Substitutions in a minibinder against an Oleidesulfovibrio FMN-binding protein

The target is a pyridoxamine 5'-phosphate oxidase-related FMN-binding protein from Oleidesulfovibrio.

Target sequence: MHRHNRETTSPETIEAILSRATWCTVSMVTPQGTPYAVPLNYGHQGTTLYAHCALRGTKLDILRHNPRVWVTVVSNAVFYDGGPDAGACKAGTFFSSLMASGTAQIITAEDERLHAMQCLLQQFGIADRPLGDAMRVTTLIRIDLGDITTKERPAP

Starting binder: DEEEREREEEARLVYFFFFSFVDDDDEGVARELERLFASFPDDPAAVDRALAILEAFIERLLRREERRRRQ

The two are predicted to dock like this:
């Protein structure tokens, strides 16, 4: 019917990648126009990510100036040597990845901060914990993902 | 395998808190923890040492923040 480039990223694939990983790379642009990127733990609810970090630091200064980010999640990244019967020509790196635009906001409302931390703990499979004093030294960040693409090369 | 599961949960706790300290101001703590990560999760002593380092650092941050709030 139509000749066109079609990009399909299923909600199931997005959820599977986001559920498998525990950290992402968040890339941002400094006030000088240069790239800056850091790894962050995340939790998620749908395609909203929640990250945590210290109260101060370069990433927070950048995000207060420019909240636009690029997010990458890579999971299941392994080198496969082709197996004992396959020889080197079947070797390669296998992975699942998600790449997305996003907008980052530092969370100020306490109920949203608690929700973000709950999503983070759930992502890591960590039992509920008393977080009161740690919350006083933790910044929580909400990242709303925009356009999402996925790429997978599953192992044989 | 209960022992292996508990060790894995402890390693997850270390990783969870590790990224809270990966910042320009805390590079020394992050580097020390990364060295211990090379032994995870097969060395329970490395996990125990990493938890102790994180706990001590969180206590220091709490004291530092309390001083700033009083100034």
């Amino acid at each position: 019917m139509h000749r066109h480039n079609r990009e399909t990223t299923s909600p199931e694939t997005i959820e599977a990648i986001l559920s498998r990983a525990t950290w992402c790379t968040v890339s941002m642009v400094t006030p000088q126009g240069t790239p800056y990127a850091v790894p962050l733990n995340y939790g998620h609810q749908g395609t909203t990510l929640y990250a945590h970090c210290a109260l101060r630091g370069t990433k927070l200064d950048i995000l207060r100036h420019n909240p636009r980010v690029w997010v990458t999640v890579v999971s299941n990244a392994v080198f496969y040597d082709g197996g004992p019967d396959a020889g080197a020509c079947k070797a390669g790196t296998f992975f699942s990845s998600l790449m997305a635009s996003g907008t980052a906001q530092i969370i100020t409302a306490e109920d949203e901060r608690l929700h973000a931390m709950q999503c983070l703990l759930q992502q890591f499979g960590i039992a509920d914990r008393p977080l009161g004093d740690a919350m006083r030294v933790t910044t929580l960040i909400r990242i709303d993902l925009g356009d999402i693409t996925t790429k997978e090369r599953p192992a044989p | 395998d209960e022992e292996e599961r508990e060790r894995e949960e402890e390693a997850r706790l270390v990783y969870f808190f590790f990224f809270s300290f990966v910042d320009d101001d805390d590079e020394g703590v992050a580097r020390e923890l990364e060295r211990l990560f090379a032994s995870f999760p097969d060395d329970p002593a490395a996990v125990d040492r990493a938890l102790a380092i994180l706990e001590a650092f969180i206590e220091r941050l709490l004291r530092r923040e309390e001083r700033r709030r009083r100034q």

Every gain, loss or neutral effect described here, like every structure, is computed rather than measured.

Step 1 is L62K, in the binder's third helix, where the leucine rests against target D133 and V137. The predicted effect is negative, so the starting design remains the reference, the best design so far and the basis for the next step. The variant has no reliable modelled placement, but a charged side chain is probably a poor neighbor for the target's nonpolar valine.

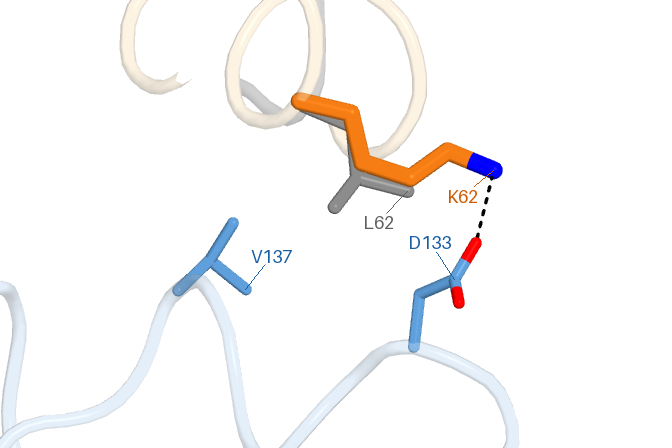
L62K beside target D133 and V137, with the old side chain gray, the new one orange and target residues blue. Only one of the repeated predictions is pictured each time, with dashes for its possible hydrogen bonds; the text follows the consensus of the predictions, so the two can differ.

Step 2, E65Q, changes a third-helix glutamate that lies against target L55 and forms a salt bridge with target R56. The calculation disfavors it and leaves its position uncertain. Glutamine keeps the size but not the charge, which suggests that the salt bridge matters.

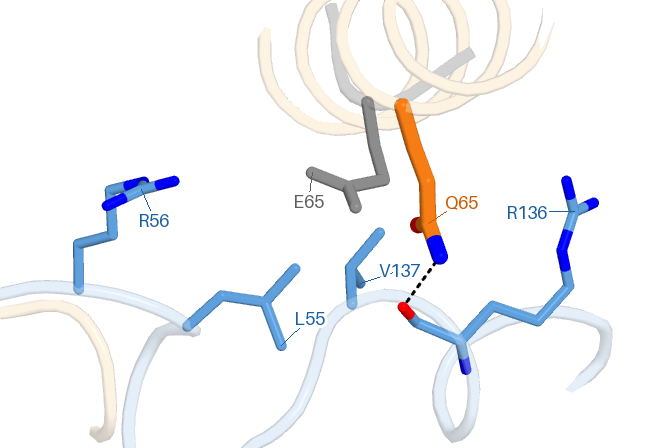
E65Q with target L55, R56, R136 and V137.

Step 3 is Y15D+F17G+V22G. In the binder's first helix, Y15 grazes target N41, while F17 and the loop residue V22 have no consistent partner. This variant is expected to be a weaker binder. Its contacts cannot be assigned, and the old ones explain little, though glycine may loosen the helix.

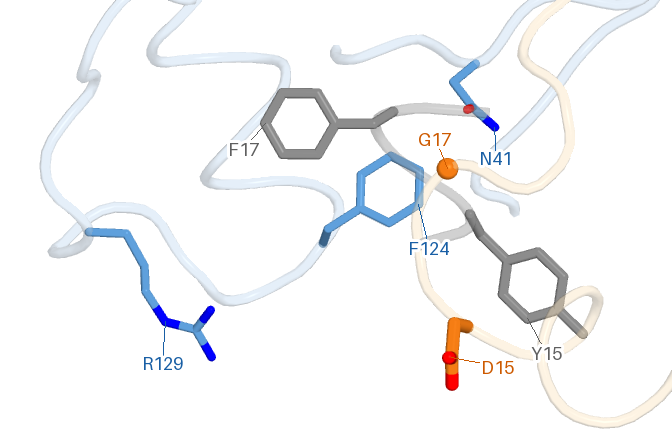
F17G and Y15D with target N41, F124 and R129.

Step 4, F19E+F21H, replaces two first-helix phenylalanines, of which only F19 brushes the target, at N41. The calculation favors the pair, and it becomes the reference. E19 hydrogen-bonds to target N41, while H21 sits against target A54 and V137 and hydrogen-bonds to the backbone of the latter. Binder L13, F17 and S20 also gain packing on target L131, V137 and C53, respectively. Trading underused rings for hydrogen-bonding groups plausibly helps, though neither substitution can be credited alone.

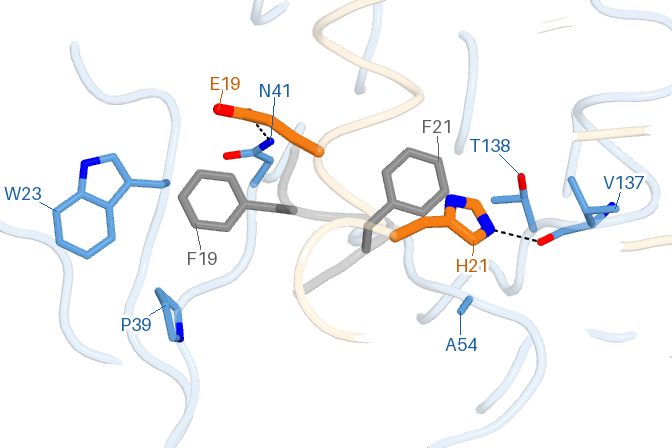
F19E and F21H near target N41, A54, V137 and T138.

Step 5 is S20M+L62K. Binder S20 nestles against target H52 and C53 and shares a backbone hydrogen bond with target A54, while L62 touches target D133, R136 and V137. By the model, the variant is far less likely to bind, and no clear pose emerges. L62K was already unfavorable alone, and methionine may also crowd the spot where the backbones meet.

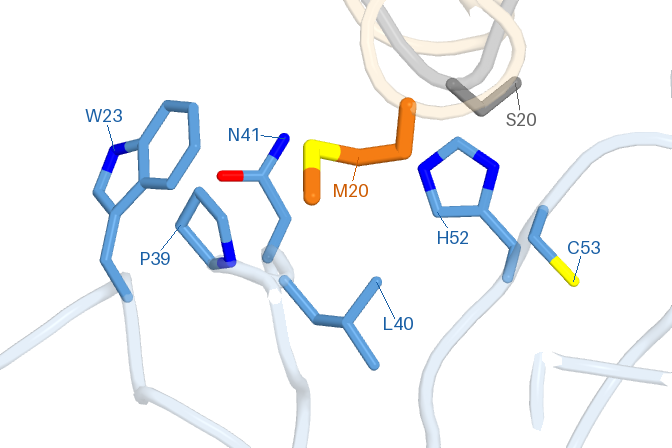
S20M near target N41, H52 and C53.

Step 6 is E10P+H21N. E10 only skims target R129, whereas H21 holds its contacts with target A54 and V137. The predicted effect is negative, with no dependable pose. Proline may disturb the first helix, and asparagine may fill less of the space the ring occupied.

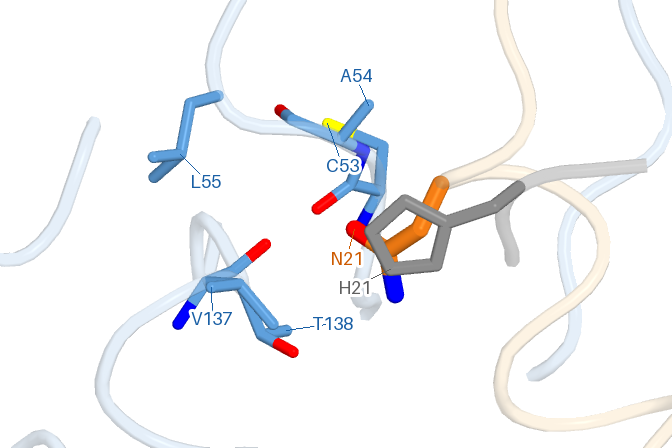
H21N near target C53, A54, V137 and T138.

Step 7 is E9L+F16I, both in the first helix. E9 lies on target I126 and A127, hydrogen-bonding to the backbone of A127, and F16 sits among target H52, M117, L120, L121, F124 and I126. A much weaker binder is expected, and its placement is unclear. The loss of the hydrogen bond or a poor fit of isoleucine could be responsible.

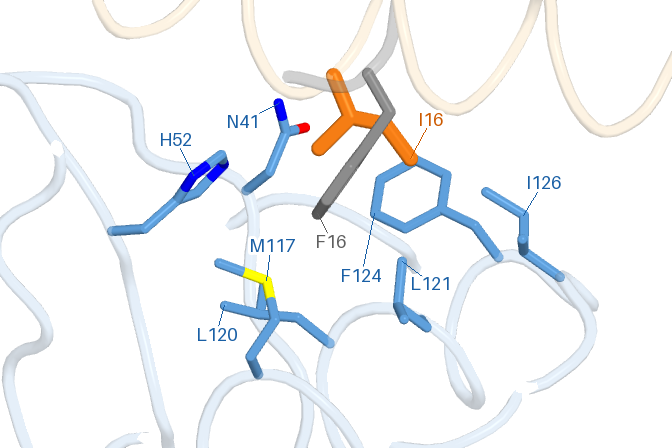
F16I among target H52, M117, L120, L121, F124 and I126.

Step 8, E9W+E65Q, alters the glutamate on target I126 and A127 and the one paired with target R56. The calculation strongly disfavors it and settles on no trustworthy arrangement. E65Q was unfavorable before, and the bulk of tryptophan may add to the cost.

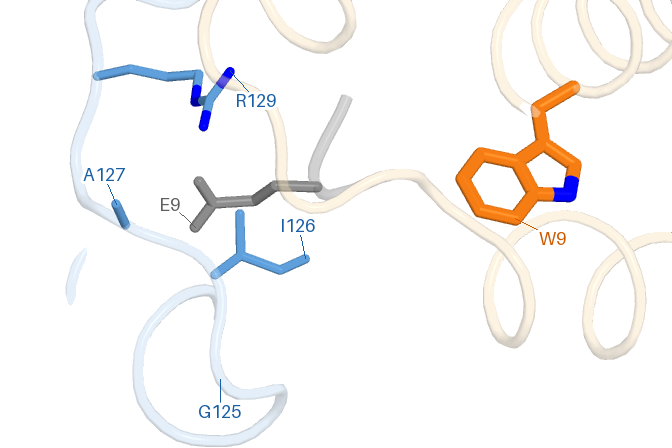
E9W, laid onto the reference pose, with target G125, I126, A127 and R129.

Step 9, E9K, changes only the glutamate on target I126 and A127. The predicted effect is strongly positive, and this is the new reference. K9 lies along target I126 and R129 and forms a salt bridge with target D128, while binder E6 now pairs with target R129 and binder R12 packs against target F124. The new charge pairs probably outweigh the like charges nearby (K9 with target R129, E6 with target D128) and the loss of some contacts, including the hydrogen bond from E19 to target N41.

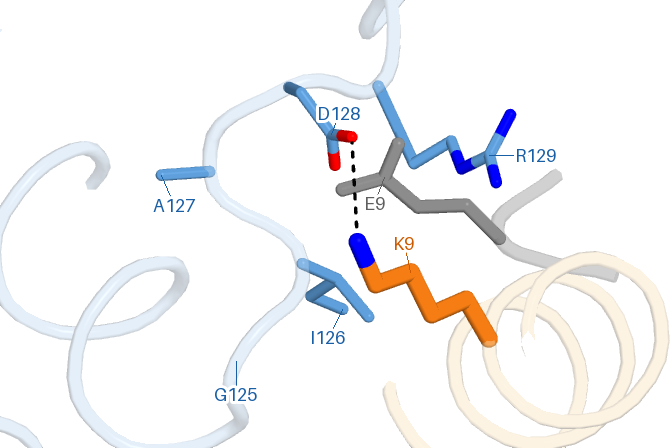
E9K near target I126, A127, D128 and R129.

Step 10 is E6K+F16H+E19Y. E6 pairs with target R129, F16 occupies the largely nonpolar patch around target F124, and E19 now hardly reaches target N41. The variant is expected to be a far weaker binder and cannot be placed with confidence. Reversing a paired charge and putting a polar ring in a greasy site are both plausible causes.

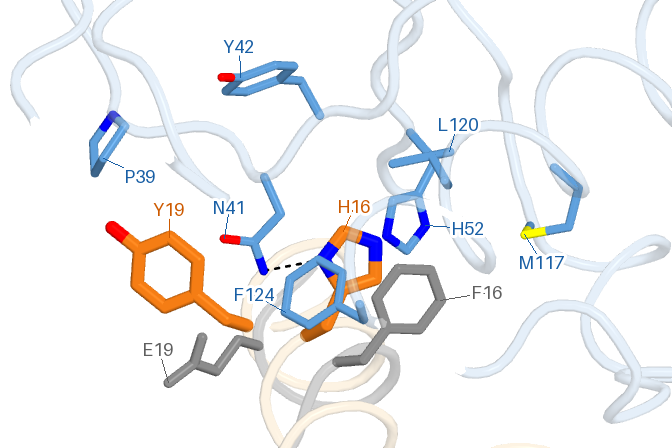
F16H and E19Y near target N41, H52, L120 and F124.

Step 11 is E10D+F16V+F17L. E10 is at the fringe of target R129, F16 is in its nonpolar patch, and F17 touches target A134 and V137. By the model, this design is more likely to bind, and all three substitutions enter the reference. D10 forms a salt bridge with target R129, and L17 meets target L131 and A134. V16 keeps packing only on target F124 and I126, but its backbone hydrogen-bonds to target H52. Binder S20 and I58 gain contact with target C53 and V137, respectively, while H21 loses its hydrogen bonds to target V137 and T138. The added charge pair or a better seating of the helix may explain the gain.

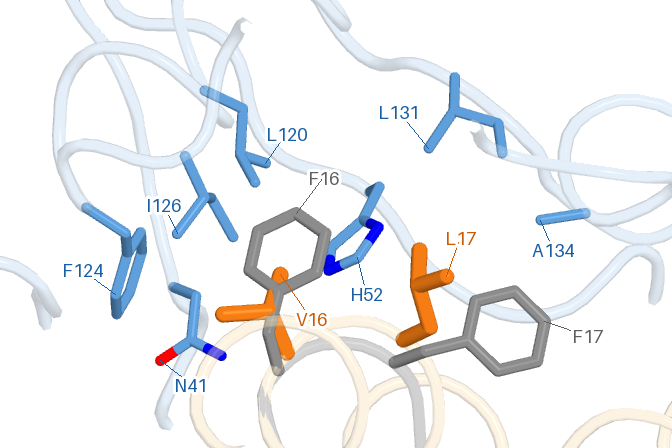
F16V and F17L near target H52, F124, I126, L131 and A134.

Step 12, D1S, changes the binder's first residue, which has no lasting contact with the target. The predicted effect is about neutral, and the substitution is not kept. Serine is equally unengaged, which fits the result despite small contact shifts elsewhere.

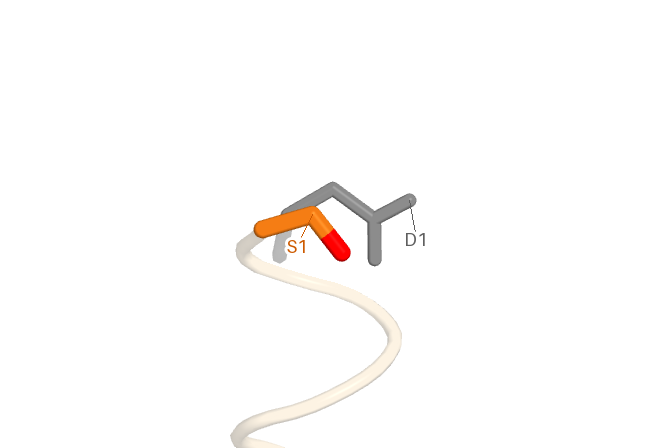
D1S, with no target residue close enough to draw.

Step 13 is V16F+D24S. V16 touches target F124 and I126, and the loop residue D24 grazes target A54. The calculation disfavors the pair. F16 recovers its broad packing, while L17 loses target L131. The ring may shift the helix, but the loop substitution could equally be the cause.

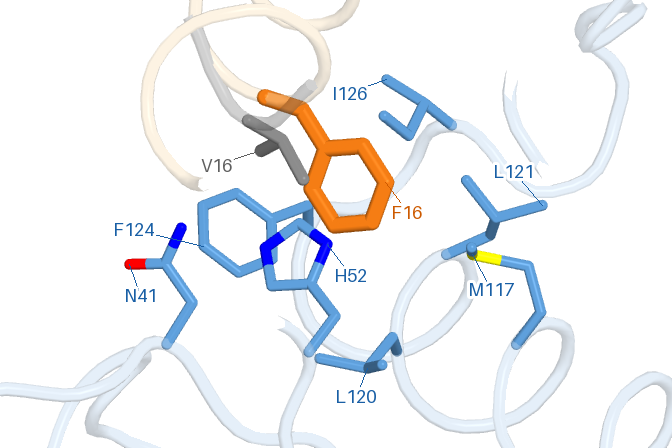
V16F among target H52, M117, L120, L121, F124 and I126.

Step 14, E27P, alters a binder loop residue with no steady partner on the target. The predicted effect is negative. P27 also stays unengaged, and binder Y15 gains contacts with target N41 and F124, so the contacts do not explain the result.

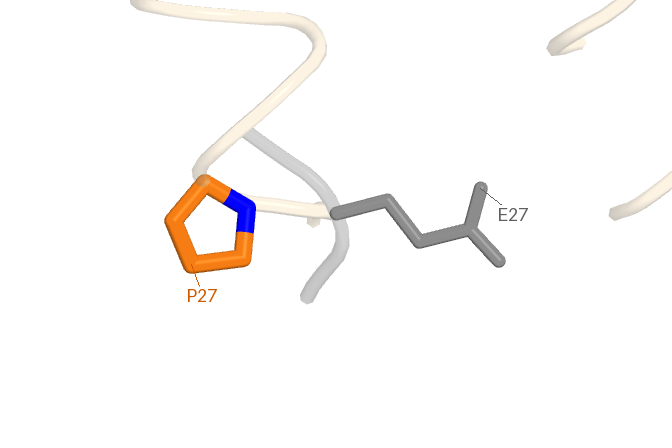
E27P, with the old binder laid onto the new pose and no target residue close enough to draw.

Step 15 is D24S alone, at the loop position that grazes target A54. A weaker binder is expected. Serine makes no regular contact, and so small a difference offers little explanation. This substitution could, however, account for step 13, which therefore does not establish that valine beats phenylalanine at binder position 16.

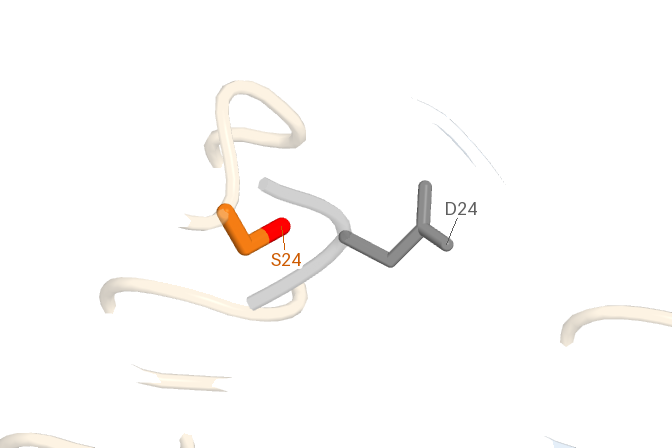
D24S, with the old binder laid onto the new pose and no target residue close enough to draw.

Step 16 is E6L+E65R, replacing the glutamates paired with target R129 and R56, respectively. The variant is much less likely to bind, by the model, and has no convincing pose. Neither new side chain can keep its salt bridge, and R65 would probably repel target R56.

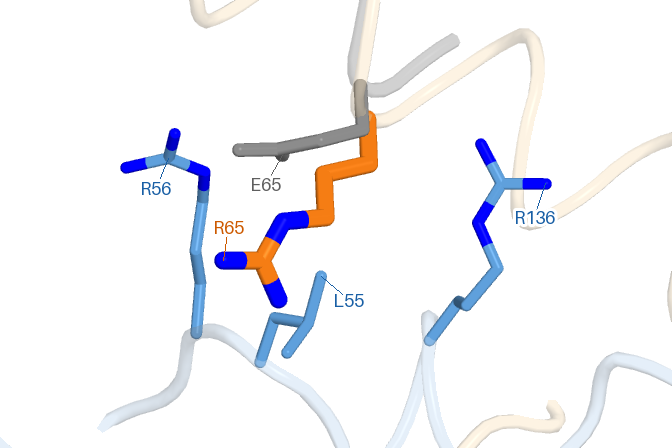
E65R, laid onto the reference pose, with target L55, R56 and R136.

Step 17, L61V, shortens a third-helix leucine that rests on target V137. The predicted effect is strongly negative, and the new contacts are uncertain. Valine may fall short of the target, and its branching close to the backbone suits a helix less well.

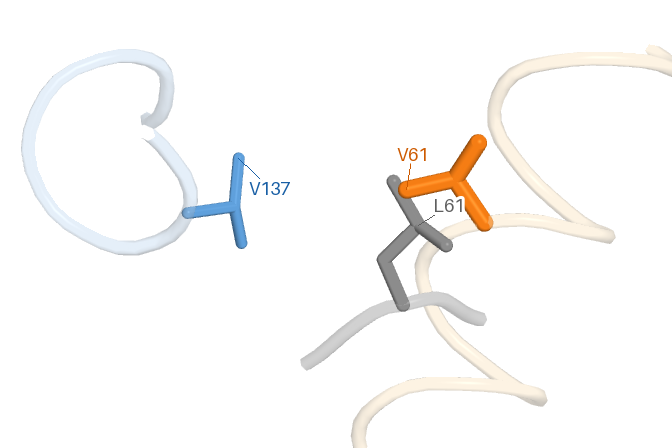
L61V with target V137.

Step 18 is K9R+E65Y. K9 pairs with target D128 and lies along target I126 and R129, while E65 engages target L55 and R56. The calculation strongly disfavors the variant and gives no reliable placement. Arginine keeps the positive charge, so losing the acid at position 65 is the likelier cause, though the two are not separated.

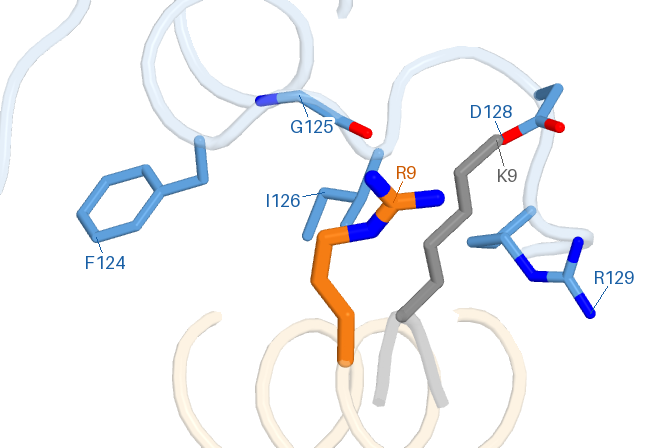
K9R, laid onto the reference pose, near target I126, D128 and R129.

The best design is the reference from step 11, which carries E9K+E10D+F16V+F17L+F19E+F21H. It is expected to be a far stronger binder than the start, and its interface is modelled with confidence.

Final binder: DEEEREREKDARLVYVLFESHVDDDDEGVARELERLFASFPDDPAAVDRALAILEAFIERLLRREERRRRQ

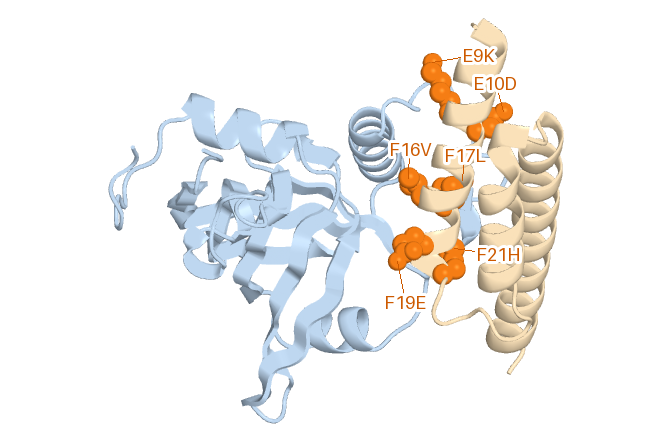
The final complex, with the target pale blue, the binder pale orange and the side chains that differ from the start as orange spheres.

The predictions favor a binder that covers this target's nonpolar patches and matches the charges beside them. On the binder's first helix, that means lysine at position 9 for target D128, the clearest single gain, and acids at 6 and 10 for target R129. Nonpolar side chains at binder positions 13, 16 and 17 cover target F124, I126, L131 and A134, and position 16 need not be large. A small serine at 20 lets the backbone bond to target A54, with histidine at 21 against target A54 and V137. On the third helix, the predictions favor leucines at 61 and 62, which join I58 around target V137, and glutamate at 65 for target R56.

They disfavor shortening binder L61 to valine, putting lysine at 62, and every variant that gives up the acid at 65. Glycine or proline in the first helix and a larger residue at 20 also look unfavorable, though they appear only in combinations. Even the binder's loop calls for care, since D24S and E27P each carry a predicted cost despite little or no contact with the target.